# Shaping a minibinder against a HEPN domain protein

The target is the pEK499-p136 HEPN domain-containing protein from Bacteroidota.

Target sequence: MGNYKNIETEFIERTLELISQYDEKMQSLDFEKQFNHTLLINCLLGIIVLPKEKTISYLPTDRITEDLKREMGIGNSTINKDITDMRSLIVGLRHSISHFDIQFNSNDDDFLIDKIVFLDNKRSSNYIVATFLSEELLNFIRYYGGWVVHSINKNMINEQA

Starting binder: SEAREILLEFVREYYPLVEEAAREYPDEEIRRFLEFVKGQLKGVEMGLPPSEILEKALRQAGQ

Co-folded model of the target and the binder:
């Protein structure tokens, strides 16, 4: 008997649902992929920043390995070697976003963003938490978004039992 | 362009979703994110290139 809606899981689920709606539209377009990446950057920041500190404690603590990165679809993105588990990654990304210490990098003059760099200068000068390839954003959003919703729901059920 | 119109549609649908969350769970990080999304909406409406939309959103959220 489902009786409680969690605002954080509801937000993430609606965000994923919205992406699915626009992904169908985006698949019909072969040009201007930069707008698709802009859309996905919004969704990534939202699903990371909205969960509160209590909810972050429910996050997976899985060790970040190359196998896990490939499973998440971010095999070509980089994570700081000092960040060794998923919870630490999300905490680091959250710190970066809380000050909007983010760089959008391009390789040329056409405004095409190919990398998103999450920095944490409060930790140390030019400390890089992670660098995501724009083309891997959707993979991460879907994998992590689904994973965190599951983890939250599982922990809410256990706490009420 | 068609891609620009799709982004505009997305941001116009996404902003109320974030606004609702911000009302339910107000804190500074969520408020700044709401400003980030608002900055993107303004940038798309102004016709800015994608990277400038994101830079405008960063300025809106950070300053």
């Amino acid at each position: 008997m489902g009786n409680y809606k969690n605002i954080e899981t509801e937000f993430i689920e609606r965000t994923l649902e919205l992406i699915s709606q626009y992904d169908e539209k985006m698949q019909s377009l072969d040009f201007e992929k930069q707008f698709n990446h802009t859309l996905l950057i919004n969704c990534l920041l939202g699903i990371i920043v909205l969960p509160k500190e209590k909810t972050i404690s429910y996050l997976p603590t899985d060790r970040i390995t190359e196998d896990l990165k490939r499973e998440m679809g971010i095999g070509n993105s980089t994570i700081n070697k000092d960040i060794t588990d998923m919870r630490s990654l999300i905490v680091g990304l959250r710190h970066s976003i809380s000050h909007f210490d983010i760089q959008f990098n391009s390789n040329d003059d056409d405004f095409l963003i190919d990398k998103i760099v999450f920095l944490d200068n409060k930790r140390s000068s030019n400390y890089i938490v992670a660098t995501f390839l724009s083309e891997e954003l959707l993979n991460f959003i879907r994998y992590y978004g689904g994973w965190v919703v599951h983890s939250i729901n599982k922990n809410m059920i256990n706490e009420q039992a | 362009s068609e891609a620009r119109e799709i982004l505009l549609e997305f941001v116009r649908e996404y902003y109320p979703l974030v606004e609702e969350a911000a009302r339910e769970y107000p804190d500074e990080e969520i408020r700044r994110f709401l400003e980030f999304v608002k900055g993107q909406l303004k940038g798309v409406e102004m016709g800015l290139p994608p990277s400038e939309i994101l830079e405008k959103a960063l300025r809106q959220a950070g300053q």

None of these binders has been made or tested; every structure and binding effect is a prediction.

## Helices 1 and 2 near the target's Asn42 and Leu50

What does E9L+I30R do to the starting binder, our first reference? The mutant performs about the same in silico and is set aside. Binder Leu9 loses glutamate's salt bridge to target Lys25. Arg30 adds hydrogen bonds to the target backbone at Leu50 and Pro51 but nears the like-charged target Arg94, so gains and costs may cancel.

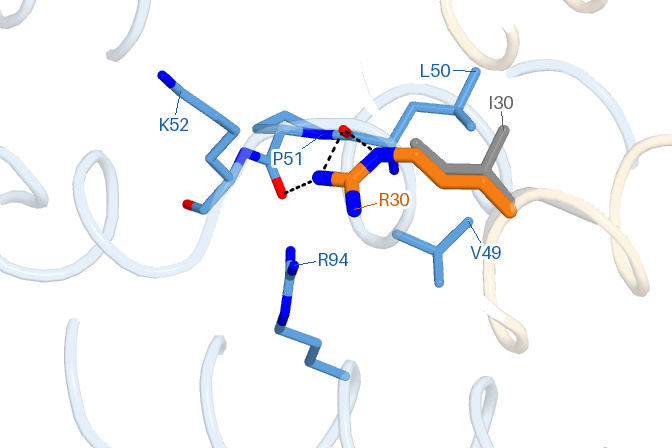
I30R near target Leu50, Pro51 and Arg94, with the old side chain gray, the new one orange and target residues blue. Here and below, any dashes link polar atoms that lie close in one sampled model; the discussion ignores those that don't recur across predictions.

How does Y14H+I30V fare? It outperforms the reference in silico and replaces it. Binder His14 gives up tyrosine's contact with target Leu18 and its bond to the Asn42 backbone, hydrogen-bonding to that residue's side chain instead. Val30 touches target Val49 rather than Leu50. Either swap could be responsible.

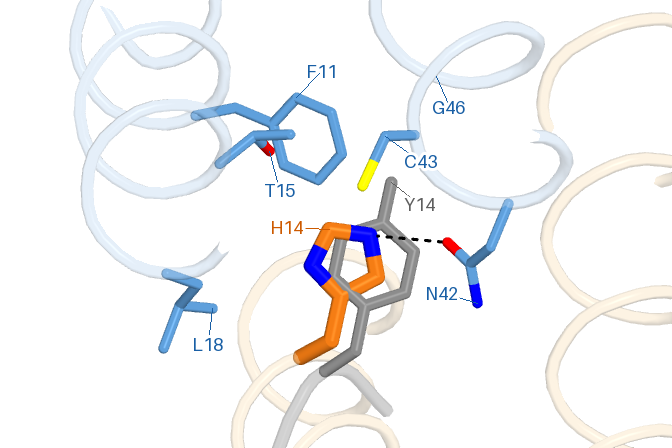
Y14H among target Phe11, Thr15, Leu18 and Asn42.

What follows from F36E+G62S? This mutant underperforms in silico. Binder Phe36 lies against target Ile41, Asn42, Leu45 and Phe100; glutamate keeps only Phe100, and the binder shifts. A charge probably suits this largely nonpolar patch poorly, though Ser62 also loses glycine's faint contact with Phe100.

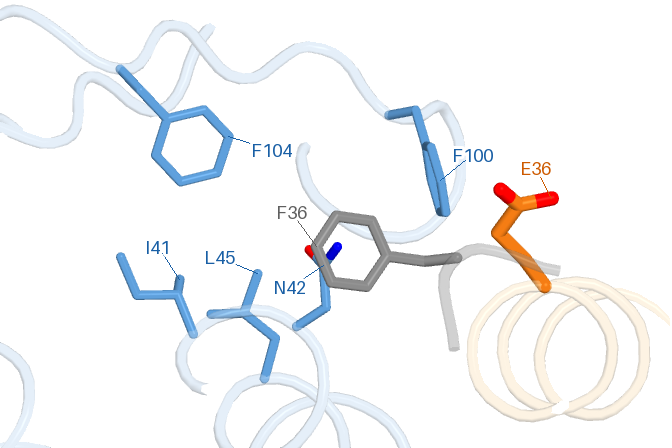
F36E beside target Ile41, Asn42, Leu45 and Phe100.

What about H14Q alone? Glutamine outperforms histidine in silico, giving a new reference. Binder Gln14 retains the contact with target Phe11 and the hydrogen bond to Asn42, while leaving Thr15. A flexible amide may make that bond more comfortably than a rigid ring.

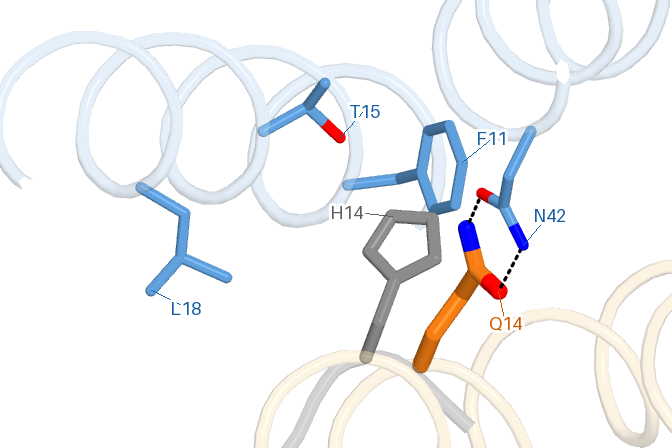
H14Q with target Phe11, Thr15 and Asn42.

Does V11L change anything? The mutant ties with the reference in silico and is not kept. Both side chains only graze target Asn42, so the extra carbon finds little to do at the interface.

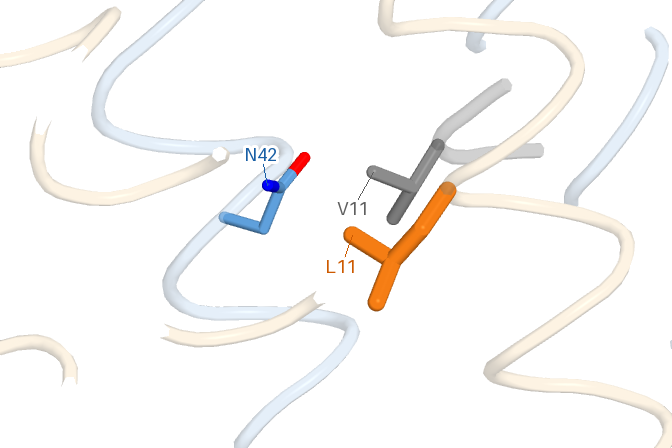
V11L near target Asn42.

## Helix 2 and the segments on either side

What happens with E28A+F33M? It underperforms in silico by a wide margin. Binder Phe33 spans target Phe11, Asn42, Leu45, Gly46 and Val49. Methionine keeps only Val49 of these, turning toward Ile97 and Ser98 as the binder moves. Losing the broad ring is the likely cause, but Ala28 also drops a contact with target Ser98.

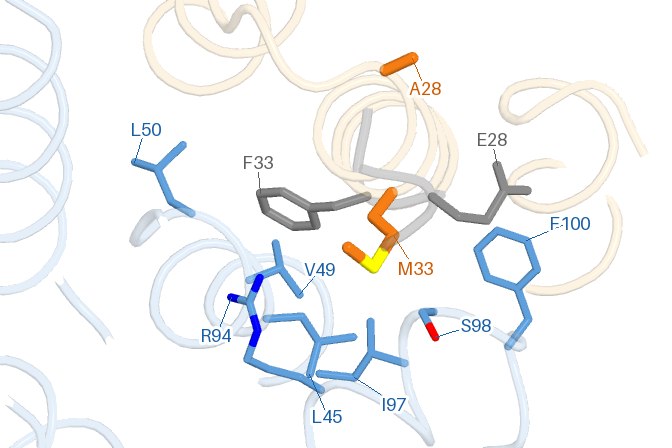
F33M and E28A with target Leu45, Val49, Ile97 and Ser98.

How does E24Q+F36H compare? The pair underperforms the reference in silico. Binder His36 touches target Leu45 and Phe100 but lacks phenylalanine's contacts with Ile41 and Asn42, while Gln24 loosens the contact with target Ile7. The smaller, more polar ring may cover its patch less well.

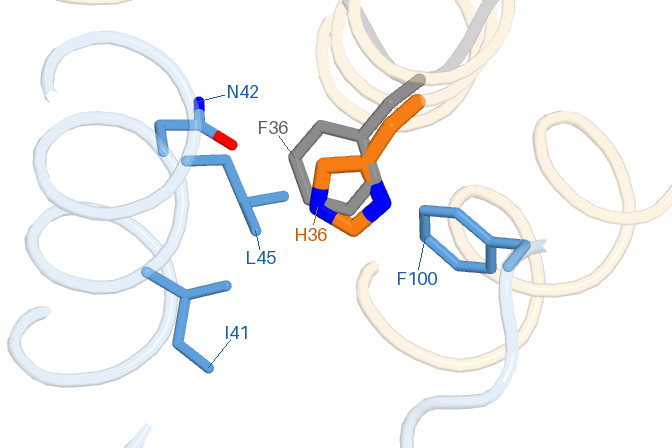
F36H near target Ile41, Asn42, Leu45 and Phe100.

What comes of P50S, in helix 3? Performance in silico is essentially unchanged, and the reference stays. Binder Pro50 rests against target Gln34 and Phe35, whereas serine makes no lasting contact. The binder repositions, and new helix 1 contacts with target Tyr22 and Met26 may compensate.

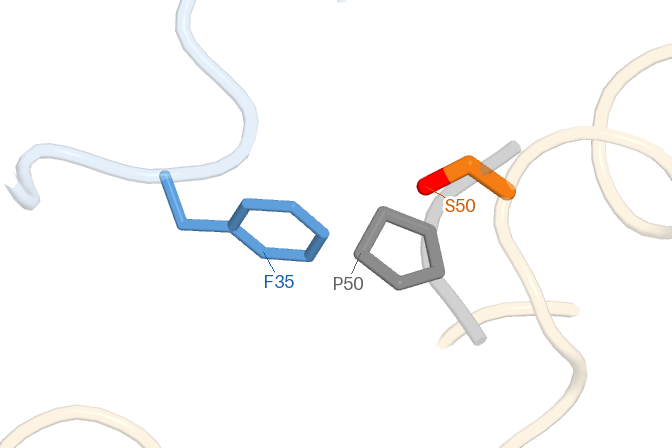
P50S near target Phe35, with the old binder laid onto the new pose.

Where does Y25K+R32T land? It underperforms in silico. In the binder's loop, Lys25 moves tyrosine's hydrogen bond from the backbone of target Leu50 to that of Val49, and brings positive charge near Arg94. Thr32 loses arginine's contacts with target Ile97 and Ser98, including a backbone hydrogen bond. Repulsion and shorter reach could both contribute.

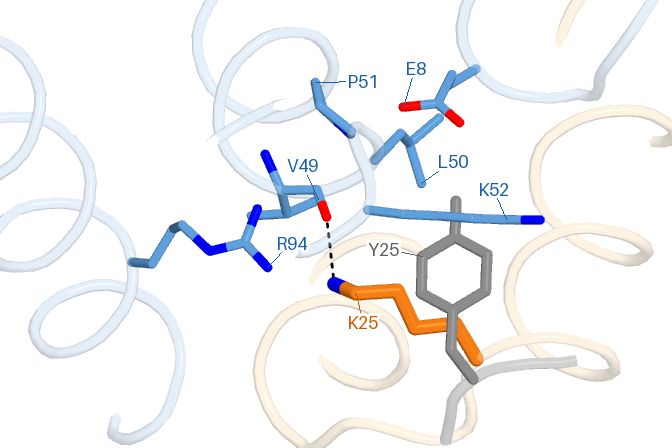
Y25K near target Val49, Leu50, Lys52 and Arg94.

And Y25N+L58I? This mutant outperforms the reference in silico, and both swaps carry forward. Binder Asn25 loses the bond to target Leu50 and only brushes Lys52. Ile58 meets target Phe100 and Phe104 just as leucine does. Binder Arg32 picks up target His99, but the contacts offer no clear explanation.

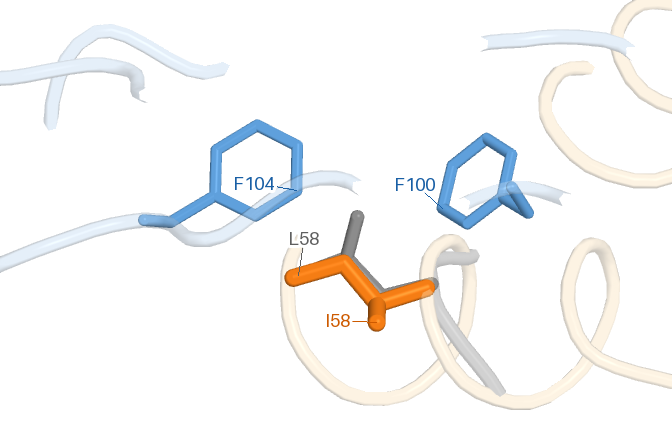
L58I against target Phe100 and Phe104.

## Around the target's Leu39, Asn42 and Phe100

What is the effect of L7F+Q14H? The mutant underperforms in silico. Binder Phe7 reaches the same target residues as leucine: Phe35, Thr38 and Leu39. His14 touches more of the target than glutamine, but hydrogen-bonds to Thr15 instead of Asn42. This fits the earlier preference for glutamine, although Phe7 may share the blame.

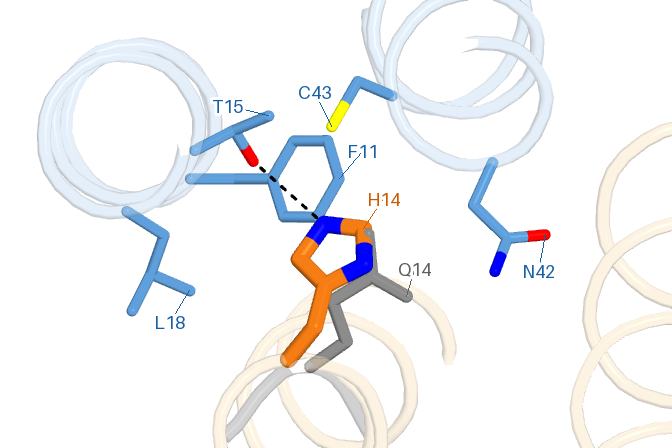
Q14H among target Phe11, Thr15, Leu18 and Asn42.

How about F36Y+E55R? The reference outperforms it in silico. Binder Tyr36 keeps phenylalanine's contacts and adds target Ile41, while Arg55 reaches target Phe111 where glutamate had no steady partner. The added contacts do not explain the decline; perhaps the hydroxyl is costly to bury.

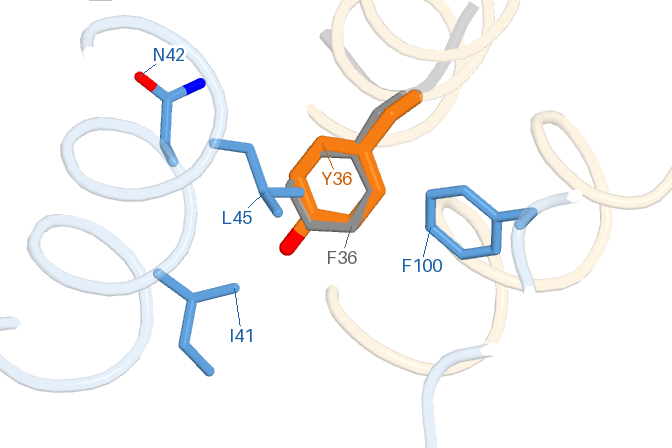
F36Y with target Ile41, Asn42, Leu45 and Phe100.

What does I58W do? It underperforms badly in silico. Binder Trp58 extends beyond target Phe100 and Phe104 to Leu45, Ile97 and Ile102, while binder Phe36 loses Phe100 and Arg32 loses target His99. The bulky ring probably crowds helix 2 away from its partners.

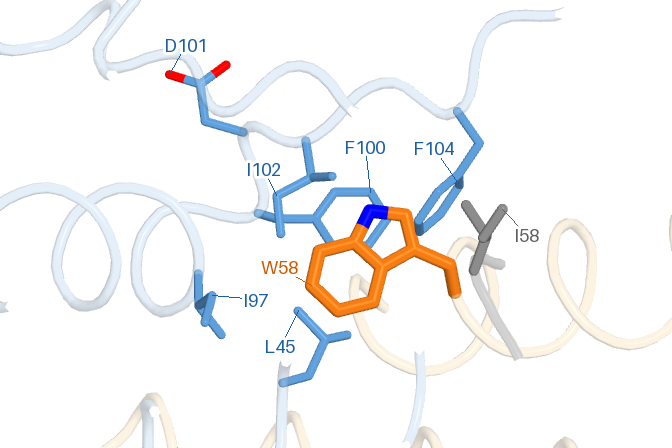
I58W among target Leu45, Ile97, Phe100, Ile102 and Phe104.

## The binder's N-terminus and the flanks of the interface

Does S1H matter? The mutant underperforms sharply in silico. Neither serine nor histidine holds a steady contact with the target. Far along the chain, binder Glu29 loses some contact with target Arg94, but the contacts leave so large a drop unexplained.

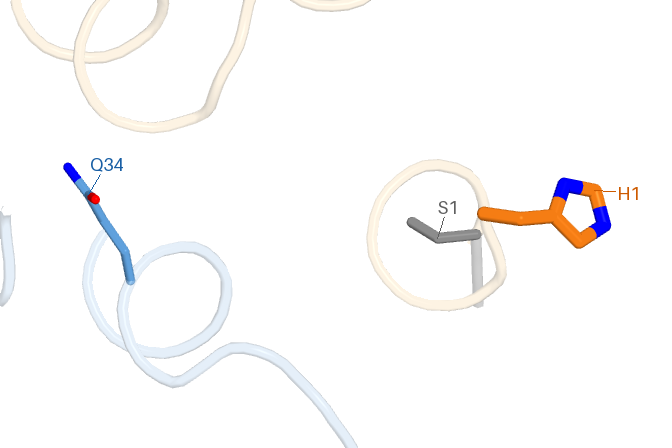
S1H with target Gln34.

What results from E20A+E29D? In silico, it underperforms by a long way. Binder Glu29 forms a salt bridge with target Arg94 and lies along Val49, Ile97 and Ser98. Aspartate has the same charge but keeps only Ser98, suggesting that length matters. Ala20 also loses a contact with target Ile7, so the cause may be shared.

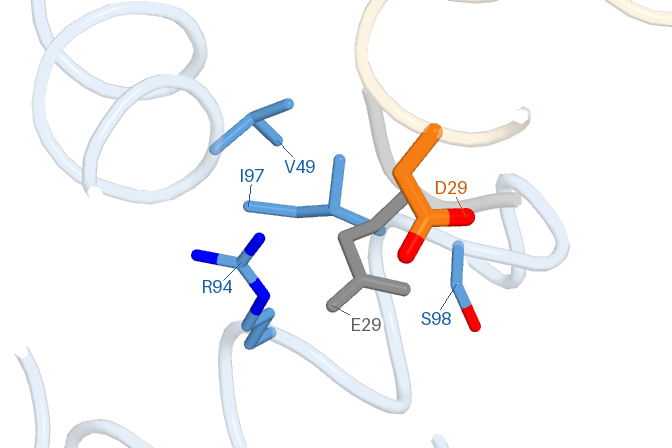
E29D near target Val49, Arg94, Ile97 and Ser98.

How does L17I+L54F perform? It heavily underperforms the reference in silico. Binder Ile17 keeps target Phe11 but loses Glu10. Phe54 adds target Thr38 and Phe104 to leucine's Ile41 and Ile113, while binder Gln40 loses its hydrogen bond to the Thr38 backbone. Crowding by the ring is plausible, though neither swap is isolated.

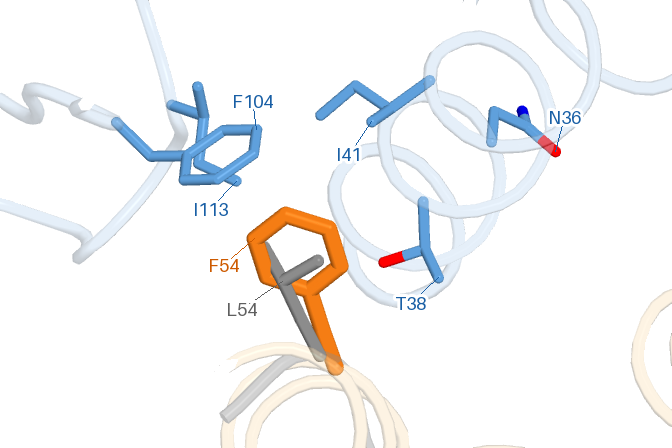
L54F among target Thr38, Ile41, Phe104 and Ile113.

## The interface as a whole

The best design is the reference produced by Y25N+L58I. It differs from the start by Y14Q+Y25N+I30V+L58I, outperforms it greatly in silico, and has a confidently predicted interface.

Final binder: SEAREILLEFVREQYPLVEEAARENPDEEVRRFLEFVKGQLKGVEMGLPPSEILEKAIRQAGQ

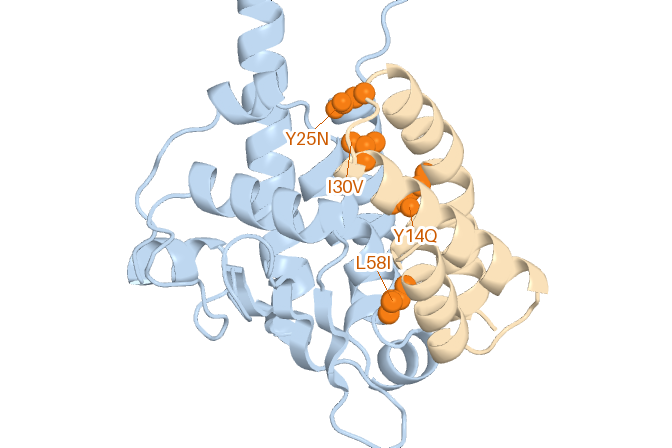
The final complex, with the target pale blue, the binder pale orange and side chains that differ from the start as orange spheres.

The predictions favor a nonpolar core with well-placed polar partners. Binder Phe33 covers the target from Phe11 to Leu50, and Phe36 covers Leu45 and Phe100. Binder Leu7 and Phe10 meet target Leu39, while Leu17 and Val18 meet Phe11. On helix 3, medium aliphatic side chains appear to suit: Leu54 against target Ile41 and Ile113, and Ile58 against Phe100 and Phe104.

The modelled polar contacts use amides and long charged side chains. Binder Gln14 and Gln40 hydrogen-bond to target Asn42, Glu29 pairs with Arg94, and Arg32 reaches the Ser98 backbone.

The predictions argue against tryptophan at binder position 58 and, for unclear reasons, histidine at position 1. More tentatively, since these swaps came in pairs, they disfavor replacing the binder's Phe33 or Phe36, shortening Glu29 or Arg32, and enlarging Leu54. Touching more of this target does not by itself improve predicted binding.